# Fitting a minibinder to an outer membrane barrel

A tryptophan lies beside a cluster of arginines at one end of this site, where an otherwise largely hydrophobic stretch of strands turns positively charged. The target is an outer membrane beta-barrel protein from Roseateles chitosanitabidus, and the binder is a three-helix protein of 63 residues.

Target sequence: MKRLSLPLLATLALLGAAAQAQVYSDGTVGIGQVNGSCRGRTPCDASTTDARISIGYQFNERLGVELSWLDLGRVRGGDDATGMTTKFHGIAVGPAYRYPLAPKLDLNLRAGMAWNRVTDTSWKAAAPAVTLRQRSVQPYAGIGATYLVGRDFSLGLGLDLTRARIQDRTSLLRSINLVVRQDF

Starting binder: DDNEKIAKEFFKVVELLPKKMEKDDDELEDKILELFEEFIEKGPTKKSFEELLEKLIEVLKSA

The predicted pose of the binder on its target:
Amino acid sequence: MKRLSLPLLATLALLGAAAQAQVYSDGTVGIGQVNGSCRGRTPCDASTTDARISIGYQFNERLGVELSWLDLGRVRGGDDATGMTTKFHGIAVGPAYRYPLAPKLDLNLRAGMAWNRVTDTSWKAAAPAVTLRQRSVQPYAGIGATYLVGRDFSLGLGLDLTRARIQDRTSLLRSINLVVRQDF
Amino acid sequence: DDNEKIAKEFFKVVELLPKKMEKDDDELEDKILELFEEFIEKGPTKKSFEELLEKLIEVLKSA
């Protein structure tokens, strides 16, 4: 069973509980792309499914702070004889800004720092697979638009960016995602 | 009130997280992941949000 790849949108939609508060949660599921992660191997599959779970506290109607868990997906290069697979996870924190574009329609911005973990497994022919793990502190940013479809429940689209480092390489991770937001 | 308590807990997590995440501690990250999974499985409500914060503080302090 995949951890944290459960459909966040379906789970949030089922609950419907609403709260009048300065706190919220949002979540995403999307398609991510990881540049340069295959280290020259062919074939290279740098597209992946990703997800994010965020919780936030708003100081006022616009400005808040957000804590996020990131499942940034994985990429695979090469083949069964010689290849690699690289998984990306992260935890991020930073400011978040909600701007009202129109009635029921908000622009959401986020930025901050992410502690991104990369787990790289590589193999060659008859040799045992080698797994390396590395953390790095990287910038994190996102933009999205959400439309209020229930009393405290919104749907939208987003674009998130971050980076991750393995050994001496830094990869850019991009996500286009569907957003579900629950205000409490 | 409830919002004041939640705010204090939220900012306690924000204070602790950077300090504890600088350590190379895979078990800590796995525990944090489990807490977020529990939050989603219980359903995102104000109660489960507060429970998540309390558990995060506990895990971060013990690391």
């Amino acid at each position: 069973m995949k951890r944290l790849s459960l459909p966040l949108l379906a789970t949030l939609a089922l609950l419907g509980a609403a709260a009048q508060a300065q706190v919220y949660s949002d979540g995403t599921v999307g398609i991510g792309q990881v540049n340069g992660s295959c280290r020259g191997r062919t074939p290279c599959d740098a597209s992946t499914t990703d997800a994010r779970i965020s919780i936030g506290y708003q100081f006022n109607e616009r400005l808040g702070v957000e804590l996020s868990w990131l499942d940034l997906g994985r990429v695979r290069g090469g083949d069964d004889a010689t290849g690699m697979t690289t998984k990306f996870h992260g935890i991020a924190v930073g400011p978040a800004y909600r701007y009202p574009l129109a009635p029921k329609l908000d622009l959401n911005l986020r930025a901050g720092m992410a502690w991104n973990r990369v787990t790289d497994t590589s193999w060659k022919a008859a040799a045992p697979a080698v797994t390396l793990r590395q953390r790095s502190v990287q910038p994190y940013a996102g933009i999205g638009a959400t439309y209020l479809v229930g009393r405290d429940f919104s749907l939208g689209l987003g674009l998130d960016l971050t980076r991750a480092r393995i050994q001496d390489r830094t990869s850019l991770l991009r996500s286009i995602n569907l957003v579900v937001r629950q205000d409490f | 009130d409830d919002n004041e308590k939640i705010a204090k807990e939220f900012f306690k997590v924000v204070e602790l997280l950077p300090k504890k995440m600088e350590k190379d501690d895979d078990e800590l990250e796995d525990k944090i992941l489990e807490l977020f999974e529990e939050f989603i499985e219980k359903g995102p409500t104000k109660k489960s949000f507060e429970e998540l914060l309390e558990k995060l503080i506990e895990v971060l302090k013990s690391a």

All structures and binding effects here are model predictions, and experiments might show otherwise. Every replacement is in the binder, and each mutant is built from and compared with the working design, the best so far.

## Phe10 to Leu and Glu37 to Trp

Problem: Do Phe10 to Leu and Glu37 to Trp raise, lower or preserve predicted binding?

Solution: They lower it sharply, and the mutant cannot be placed reliably on the target. In the starting design, Phe10 of helix 1 covers the target's Ile55, Gly56, Tyr57, Val65 and Glu66, while Glu37 of helix 2 has no lasting partner. Either replacement could be responsible.

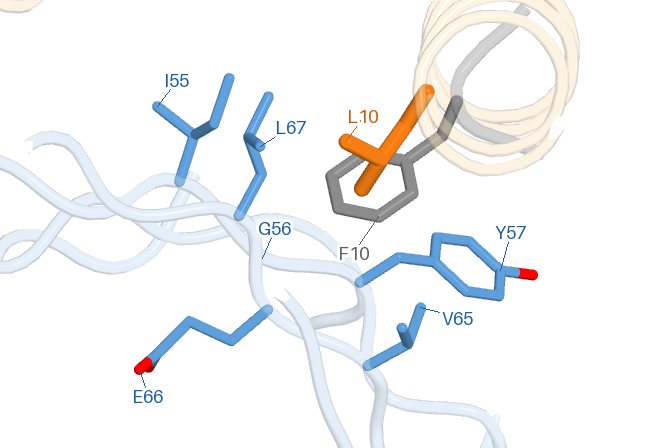
Phe10 to Leu near the target's Ile55, Tyr57 and Val65, with the old side chain gray, the new one orange and target residues blue. These views use one predicted model apiece and draw its polar contacts as dashes; some don't hold up in repeat predictions, and the text doesn't count them.

## Leu33 to Gln

Problem: For predicted binding, is Leu33 to Gln an upgrade or a downgrade?

Solution: An upgrade, and this mutant becomes the working design. Both side chains rest against the target's Trp69 from helix 2, so the contacts do not explain the gain. A polar amide may suit this spot near the charged end of the site.

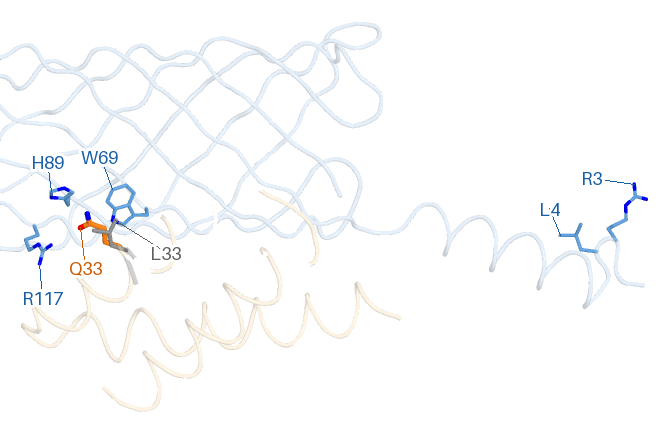
Leu33 to Gln beside the target's Trp69, His89 and Arg117.

## Phe11 to Leu and Phe36 to Met

Problem: Gain, loss or no change from Phe11 to Leu with Phe36 to Met?

Solution: A predicted loss. Phe11 in helix 1 meets the target's Tyr57, Phe59 and Val65, whereas leucine only grazes Val65. In helix 2, Met36 keeps the target's Ile53 and Trp69 but loses Leu67. Both replacements thin the hydrophobic packing, which plausibly explains the decline.

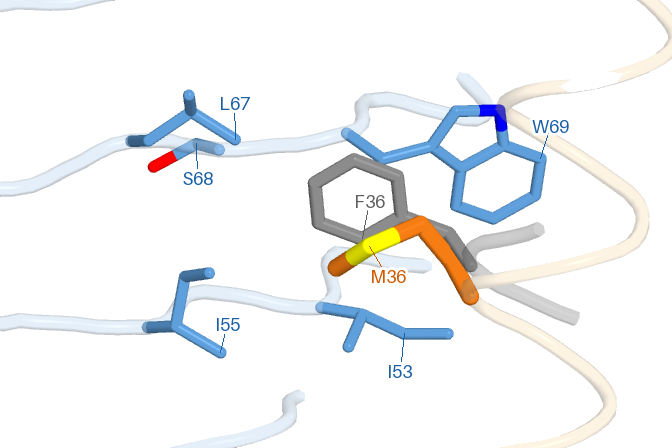
Phe36 to Met among the target's Ile53, Leu67 and Trp69.

## Phe10 to Leu

Problem: Does Phe10 to Leu alone improve recognition of the target?

Solution: No, predicted recognition worsens. Leucine reaches the target's Val65 and Leu67 but gives up Ile55, Gly56, Tyr57 and Glu66. The binder's Phe11 also loses the target's Tyr57, and new contacts elsewhere do not compensate. A broad ring probably covers these strands better than a branched chain.

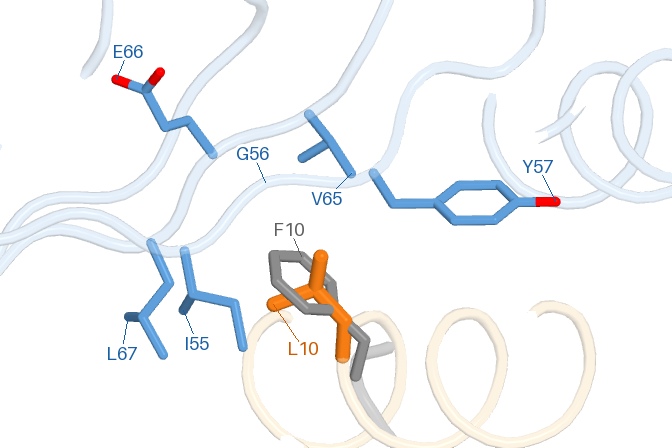
Phe10 to Leu with the target's Ile55, Tyr57, Val65 and Leu67.

## Gln33 to Phe and Pro44 to Trp

Problem: Do Gln33 to Phe and Pro44 to Trp make a weaker or stronger partner?

Solution: Much weaker, the prediction says, despite added contacts. Phe33 keeps the target's Trp69 and adds His89 and Ile91. Trp44, in the loop between helices 2 and 3, leaves the target's Phe184 for a patch including Ser25, Ile53 and Gln182. Losing proline's rigidity may be costly, but the two effects cannot be separated.

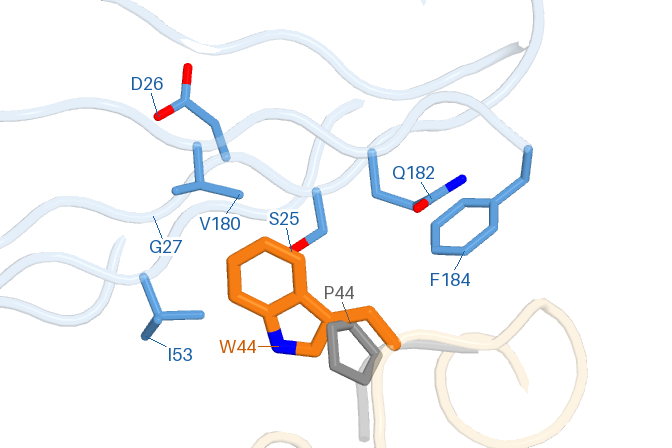
Pro44 to Trp near the target's Ser25, Ile53, Gln182 and Phe184.

## Glu29 to Gln and Lys46 to Glu

Problem: Indicate whether Glu29 to Gln with Lys46 to Glu raises, lowers or preserves predicted binding.

Solution: It lowers it greatly. Glu29 in helix 2 forms salt bridges with the target's Arg117 and Arg135, while neutral glutamine offers hydrogen bonds to Arg117 and the Trp115 backbone. In helix 3, Glu46 nearly loses the target's Phe184, against which lysine rests. Lost charge pairing is a likely cost, though either replacement may contribute.

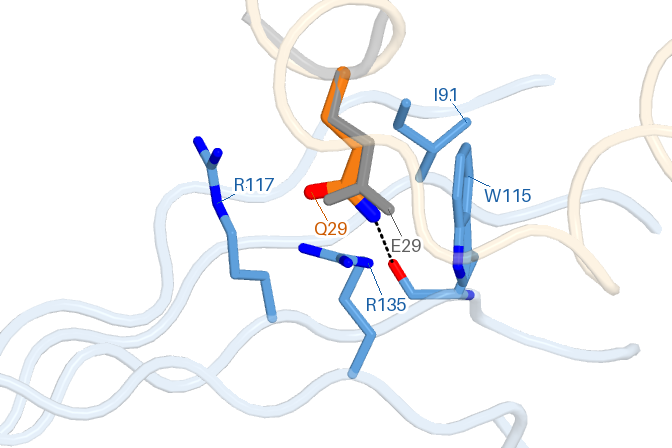
Glu29 to Gln by the target's Trp115, Arg117 and Arg135.

## Phe10 to Arg

Problem: For predicted binding, is Phe10 to Arg an upgrade or a downgrade?

Solution: A large downgrade. Of the ring's partners on the target, arginine retains only Gly56 and Tyr57, and the binder's Met21 loses the target's Ile91. Like leucine, arginine covers less surface, and its charge probably suits this greasy patch poorly.

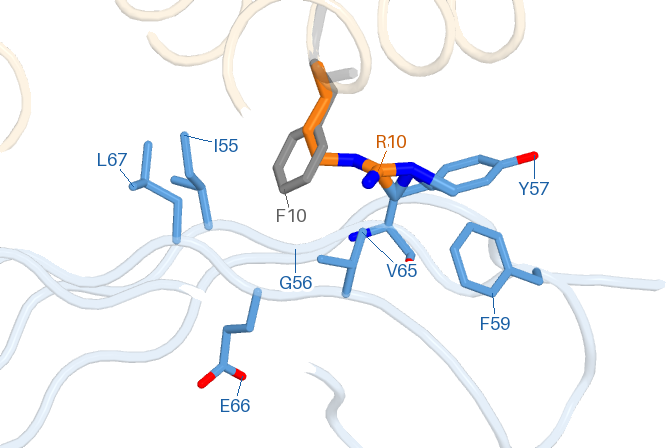
Phe10 to Arg among the target's Ile55, Gly56, Tyr57 and Val65.

## Phe39 to Arg

Problem: Gain, loss or no change from Phe39 to Arg?

Solution: A heavy predicted loss. Phe39 in helix 2 lies against the target's Ser25, Ile53 and Ile55, whereas arginine only hydrogen-bonds to Ser25. That bond seems a poor exchange for covering the isoleucines.

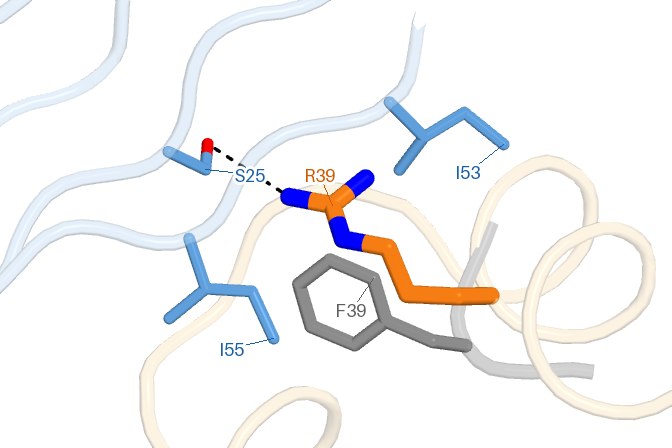
Phe39 to Arg beside the target's Ser25, Ile53 and Ile55.

## Asn3 to Met and Glu29 to Asp

Problem: Do Asn3 to Met and Glu29 to Asp improve recognition of the target?

Solution: Yes, predicted recognition improves, and both join Gln33 in the working design. Early in helix 1, Asn3 just brushes the target's Tyr57, while methionine packs against Ala21, Gln22 and Tyr57. The shorter Asp29 keeps its salt bridges to the target's Arg117 and Arg135 and adds a hydrogen bond to His89.

Nearby, the backbones of the binder's Met21 and Lys23 gain hydrogen bonds to the target's Arg135, while the binder's Asp24, Asp26 and Asp30 each give up an arginine partner. Neither replacement can take sole credit.

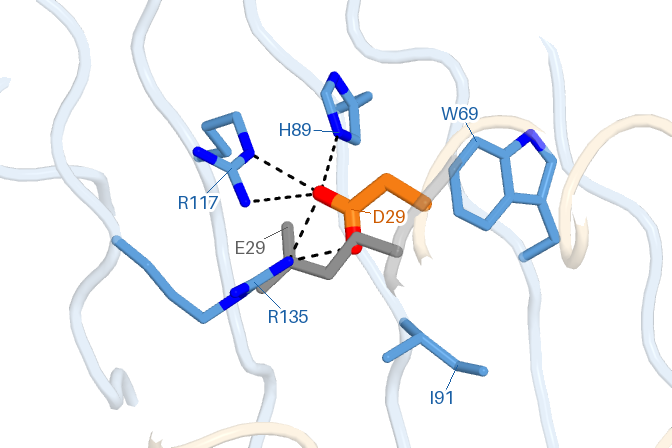
Glu29 to Asp with the target's His89, Arg117 and Arg135.

## Asp29 to Glu and Phe49 to Tyr

Problem: Do Asp29 to Glu and Phe49 to Tyr make a weaker or stronger partner?

Solution: Apparently neither, by prediction, so the working design stands. Glu29 loses the target's His89 but still pairs with Arg117 and Arg135. Tyr49 in helix 3 keeps the target's Val23, Ile55 and Phe184 and adds a hydrogen bond to the Gly56 backbone. Either acid seems workable at position 29, although opposing effects could cancel here.

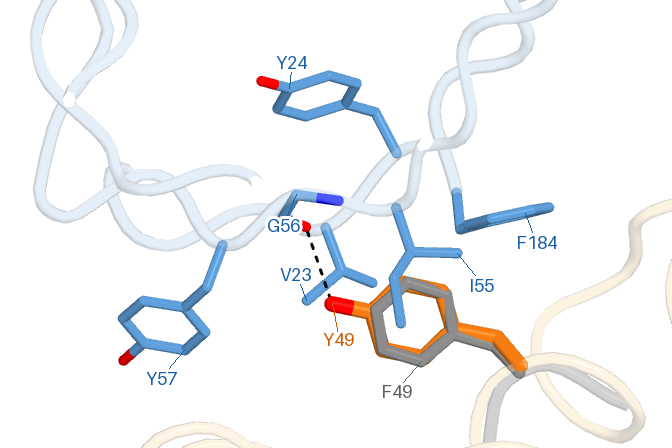
Phe49 to Tyr near the target's Val23, Ile55, Gly56 and Phe184.

## Val13 to Asp and Leu56 to Tyr

Problem: Do Val13 to Asp and Leu56 to Tyr raise, lower or preserve predicted binding?

Solution: They lower it severely, leaving no trustworthy model of the complex. Val13 in helix 1 and Leu56 in helix 3 only skim the target's Leu67, so lost contacts explain little. The added charge or bulk may disturb packing between the binder's own helices.

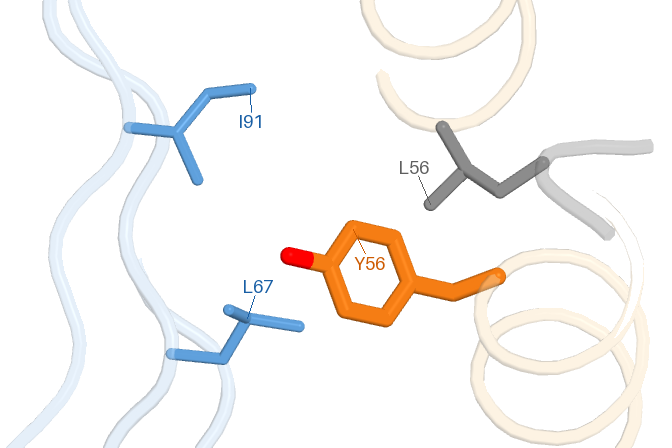
Leu56 to Tyr near the target's Leu67 and Ile91.

## Ala7 to Arg

Problem: For predicted binding, is Ala7 to Arg an upgrade or a downgrade?

Solution: Neither; it is a sideways move, and Ala7 stays. Both residues touch the target's Tyr57 from helix 1. This spot at the edge of the interface probably lets arginine's charge remain exposed.

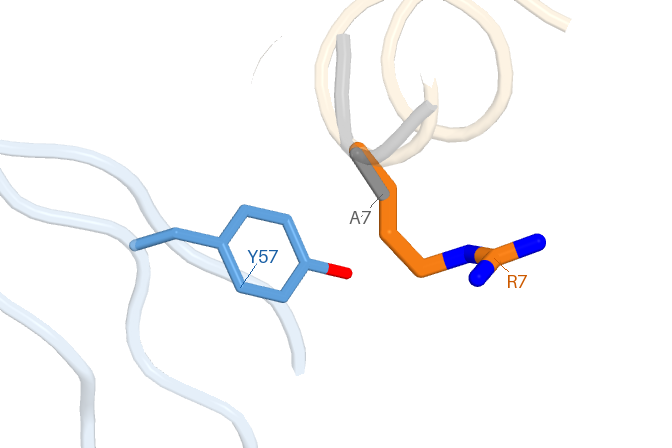
Ala7 to Arg against the target's Tyr57.

## Pro44 to Tyr

Problem: Gain, loss or no change from Pro44 to Tyr?

Solution: A large predicted loss. Tyrosine trades the target's Phe184 for Gln182, and the binder's Met3 and Phe10 lose the target's Ala21 and Leu67, respectively. As with tryptophan earlier, a bulky ring may reshape the loop and shift how the helices sit.

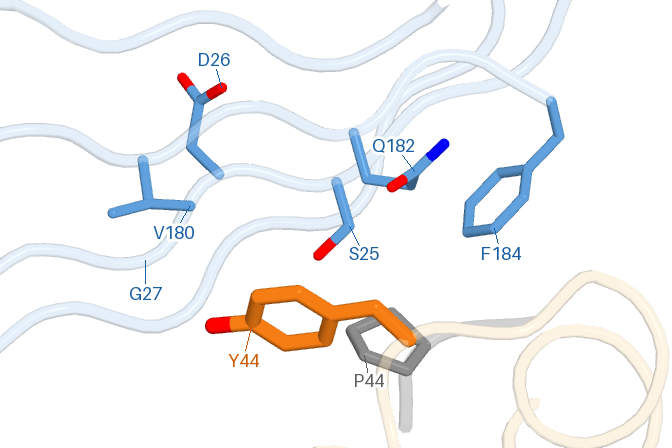
Pro44 to Tyr by the target's Gln182 and Phe184.

## Leu17 to Gln and Pro18 to Gln

Problem: Do Leu17 to Gln and Pro18 to Gln improve recognition of the target?

Solution: No, predicted recognition is far worse, and the binder's placement becomes uncertain. In helix 1 of the working design, Leu17 meets the target's Ile91 and Trp115, and Pro18 also leans on Trp115. Polar amides likely suit this hydrophobic patch poorly, though neither is tested alone.

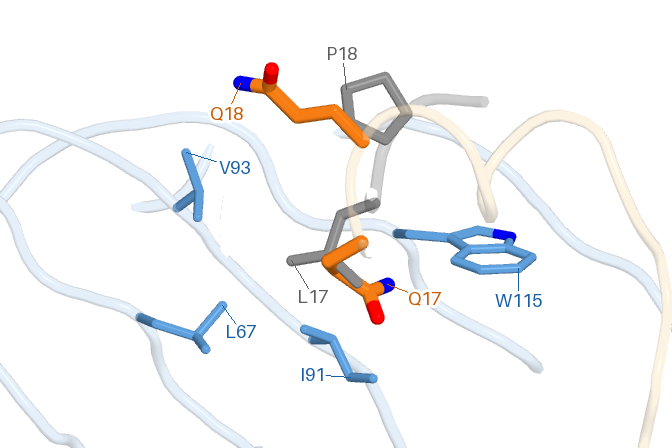
Leu17 to Gln and Pro18 to Gln near the target's Ile91, Val93 and Trp115.

## Phe49 to Val

Problem: Does Phe49 to Val make a weaker or stronger partner?

Solution: Neither, according to the prediction, and Phe49 stays. Valine still reaches the target's Val23, Ile55 and Phe184, and the binder's Met3 picks up the target's Val23 too. Taken with the tyrosine mutant, this suggests that hydrophobic contact matters more here than size.

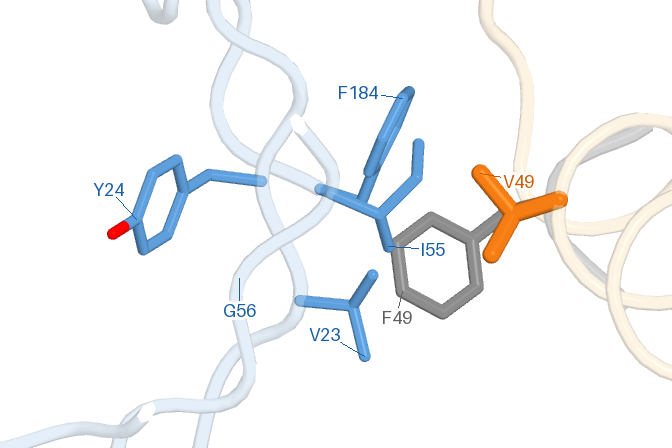
Phe49 to Val among the target's Val23, Ile55 and Phe184.

## Asp25 to Glu

Problem: Indicate whether Asp25 to Glu raises, lowers or preserves predicted binding.

Solution: It roughly preserves it, so Asp25 stays. In the loop after helix 1, the Asp25 backbone hydrogen-bonds to the target's Arg117, while glutamate only grazes Arg117 and Arg135. The target's Arg135 loses the binder's Lys23 backbone but gains a salt bridge with the binder's Asp24, which may balance the exchange.

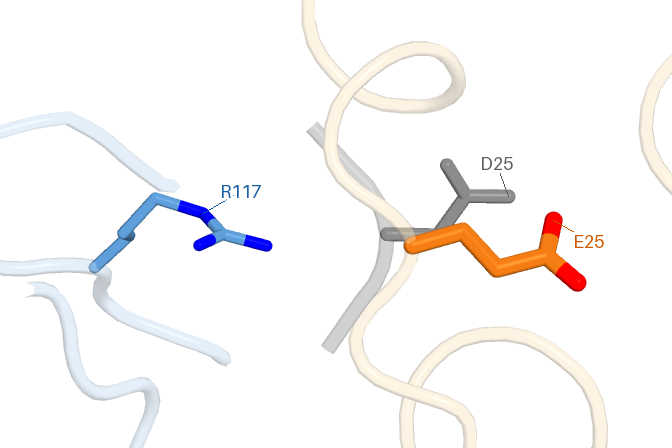
Asp25 to Glu beside the target's Arg117.

## Phe11 to Met

Problem: For predicted binding, is Phe11 to Met an upgrade or a downgrade?

Solution: Neither, and Phe11 stays. Methionine loses the target's Tyr57 but holds Phe59 and Val65. Its flexible chain seems to preserve packing that leucine gives up, although the leucine mutant also carries Phe36 to Met.

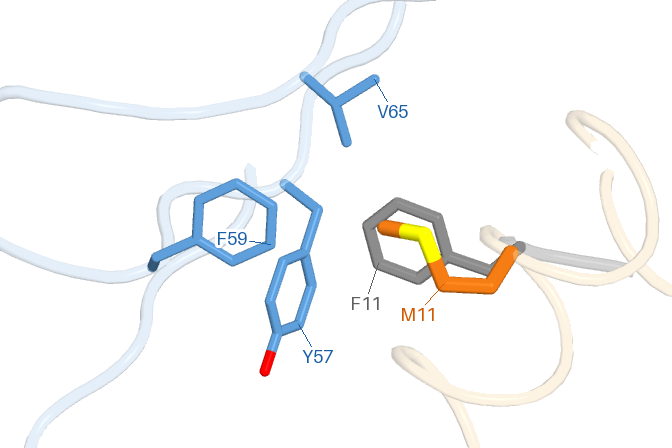
Phe11 to Met with the target's Tyr57, Phe59 and Val65.

## What this target wants from a binder

The best design carries Asn3 to Met, Glu29 to Asp and Leu33 to Gln. It is predicted to bind far better than the starting design, with a confidently modelled interface.

Final binder: DDMEKIAKEFFKVVELLPKKMEKDDDELDDKIQELFEEFIEKGPTKKSFEELLEKLIEVLKSA

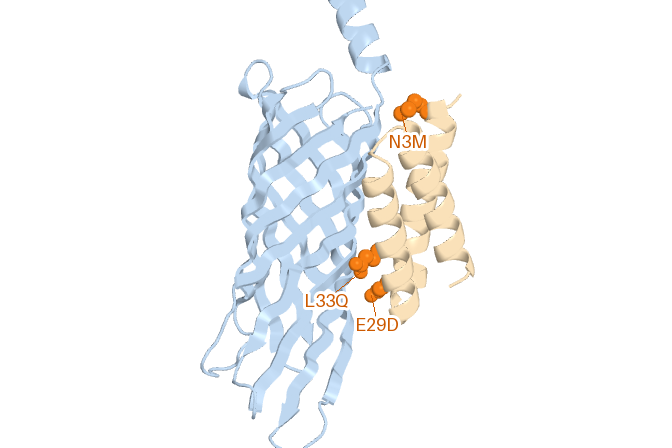
The final complex, with the target pale blue, the binder pale orange and the side chains at binder positions 3, 29 and 33 as orange spheres.

The predictions favor broad hydrophobic coverage of the strands. The clearest cases are the binder's Phe10, over the target's Ile55, Tyr57 and Val65, and Phe39, beside the target's Ser25 and Ile55. Proline is preferred at binder position 44, against the target's Phe184. Paired replacements suggest, less firmly, keeping the binder's Val13, Leu17, Pro18, Phe36 and Leu56.

Toward the charged end, the predictions favor glutamine at binder position 33, against the target's Trp69, and an acid at 29, facing the target's Arg117 and Arg135. Met3, which arrives together with Asp29, extends the packing at the opposite end.

There is predicted latitude for arginine at binder position 7, methionine at 11, glutamate at 25, and valine or probably tyrosine at 49. The changes to avoid are a charge at 10 or 39, leucine at 10 and a bulky ring at 44, even when they bring new contacts.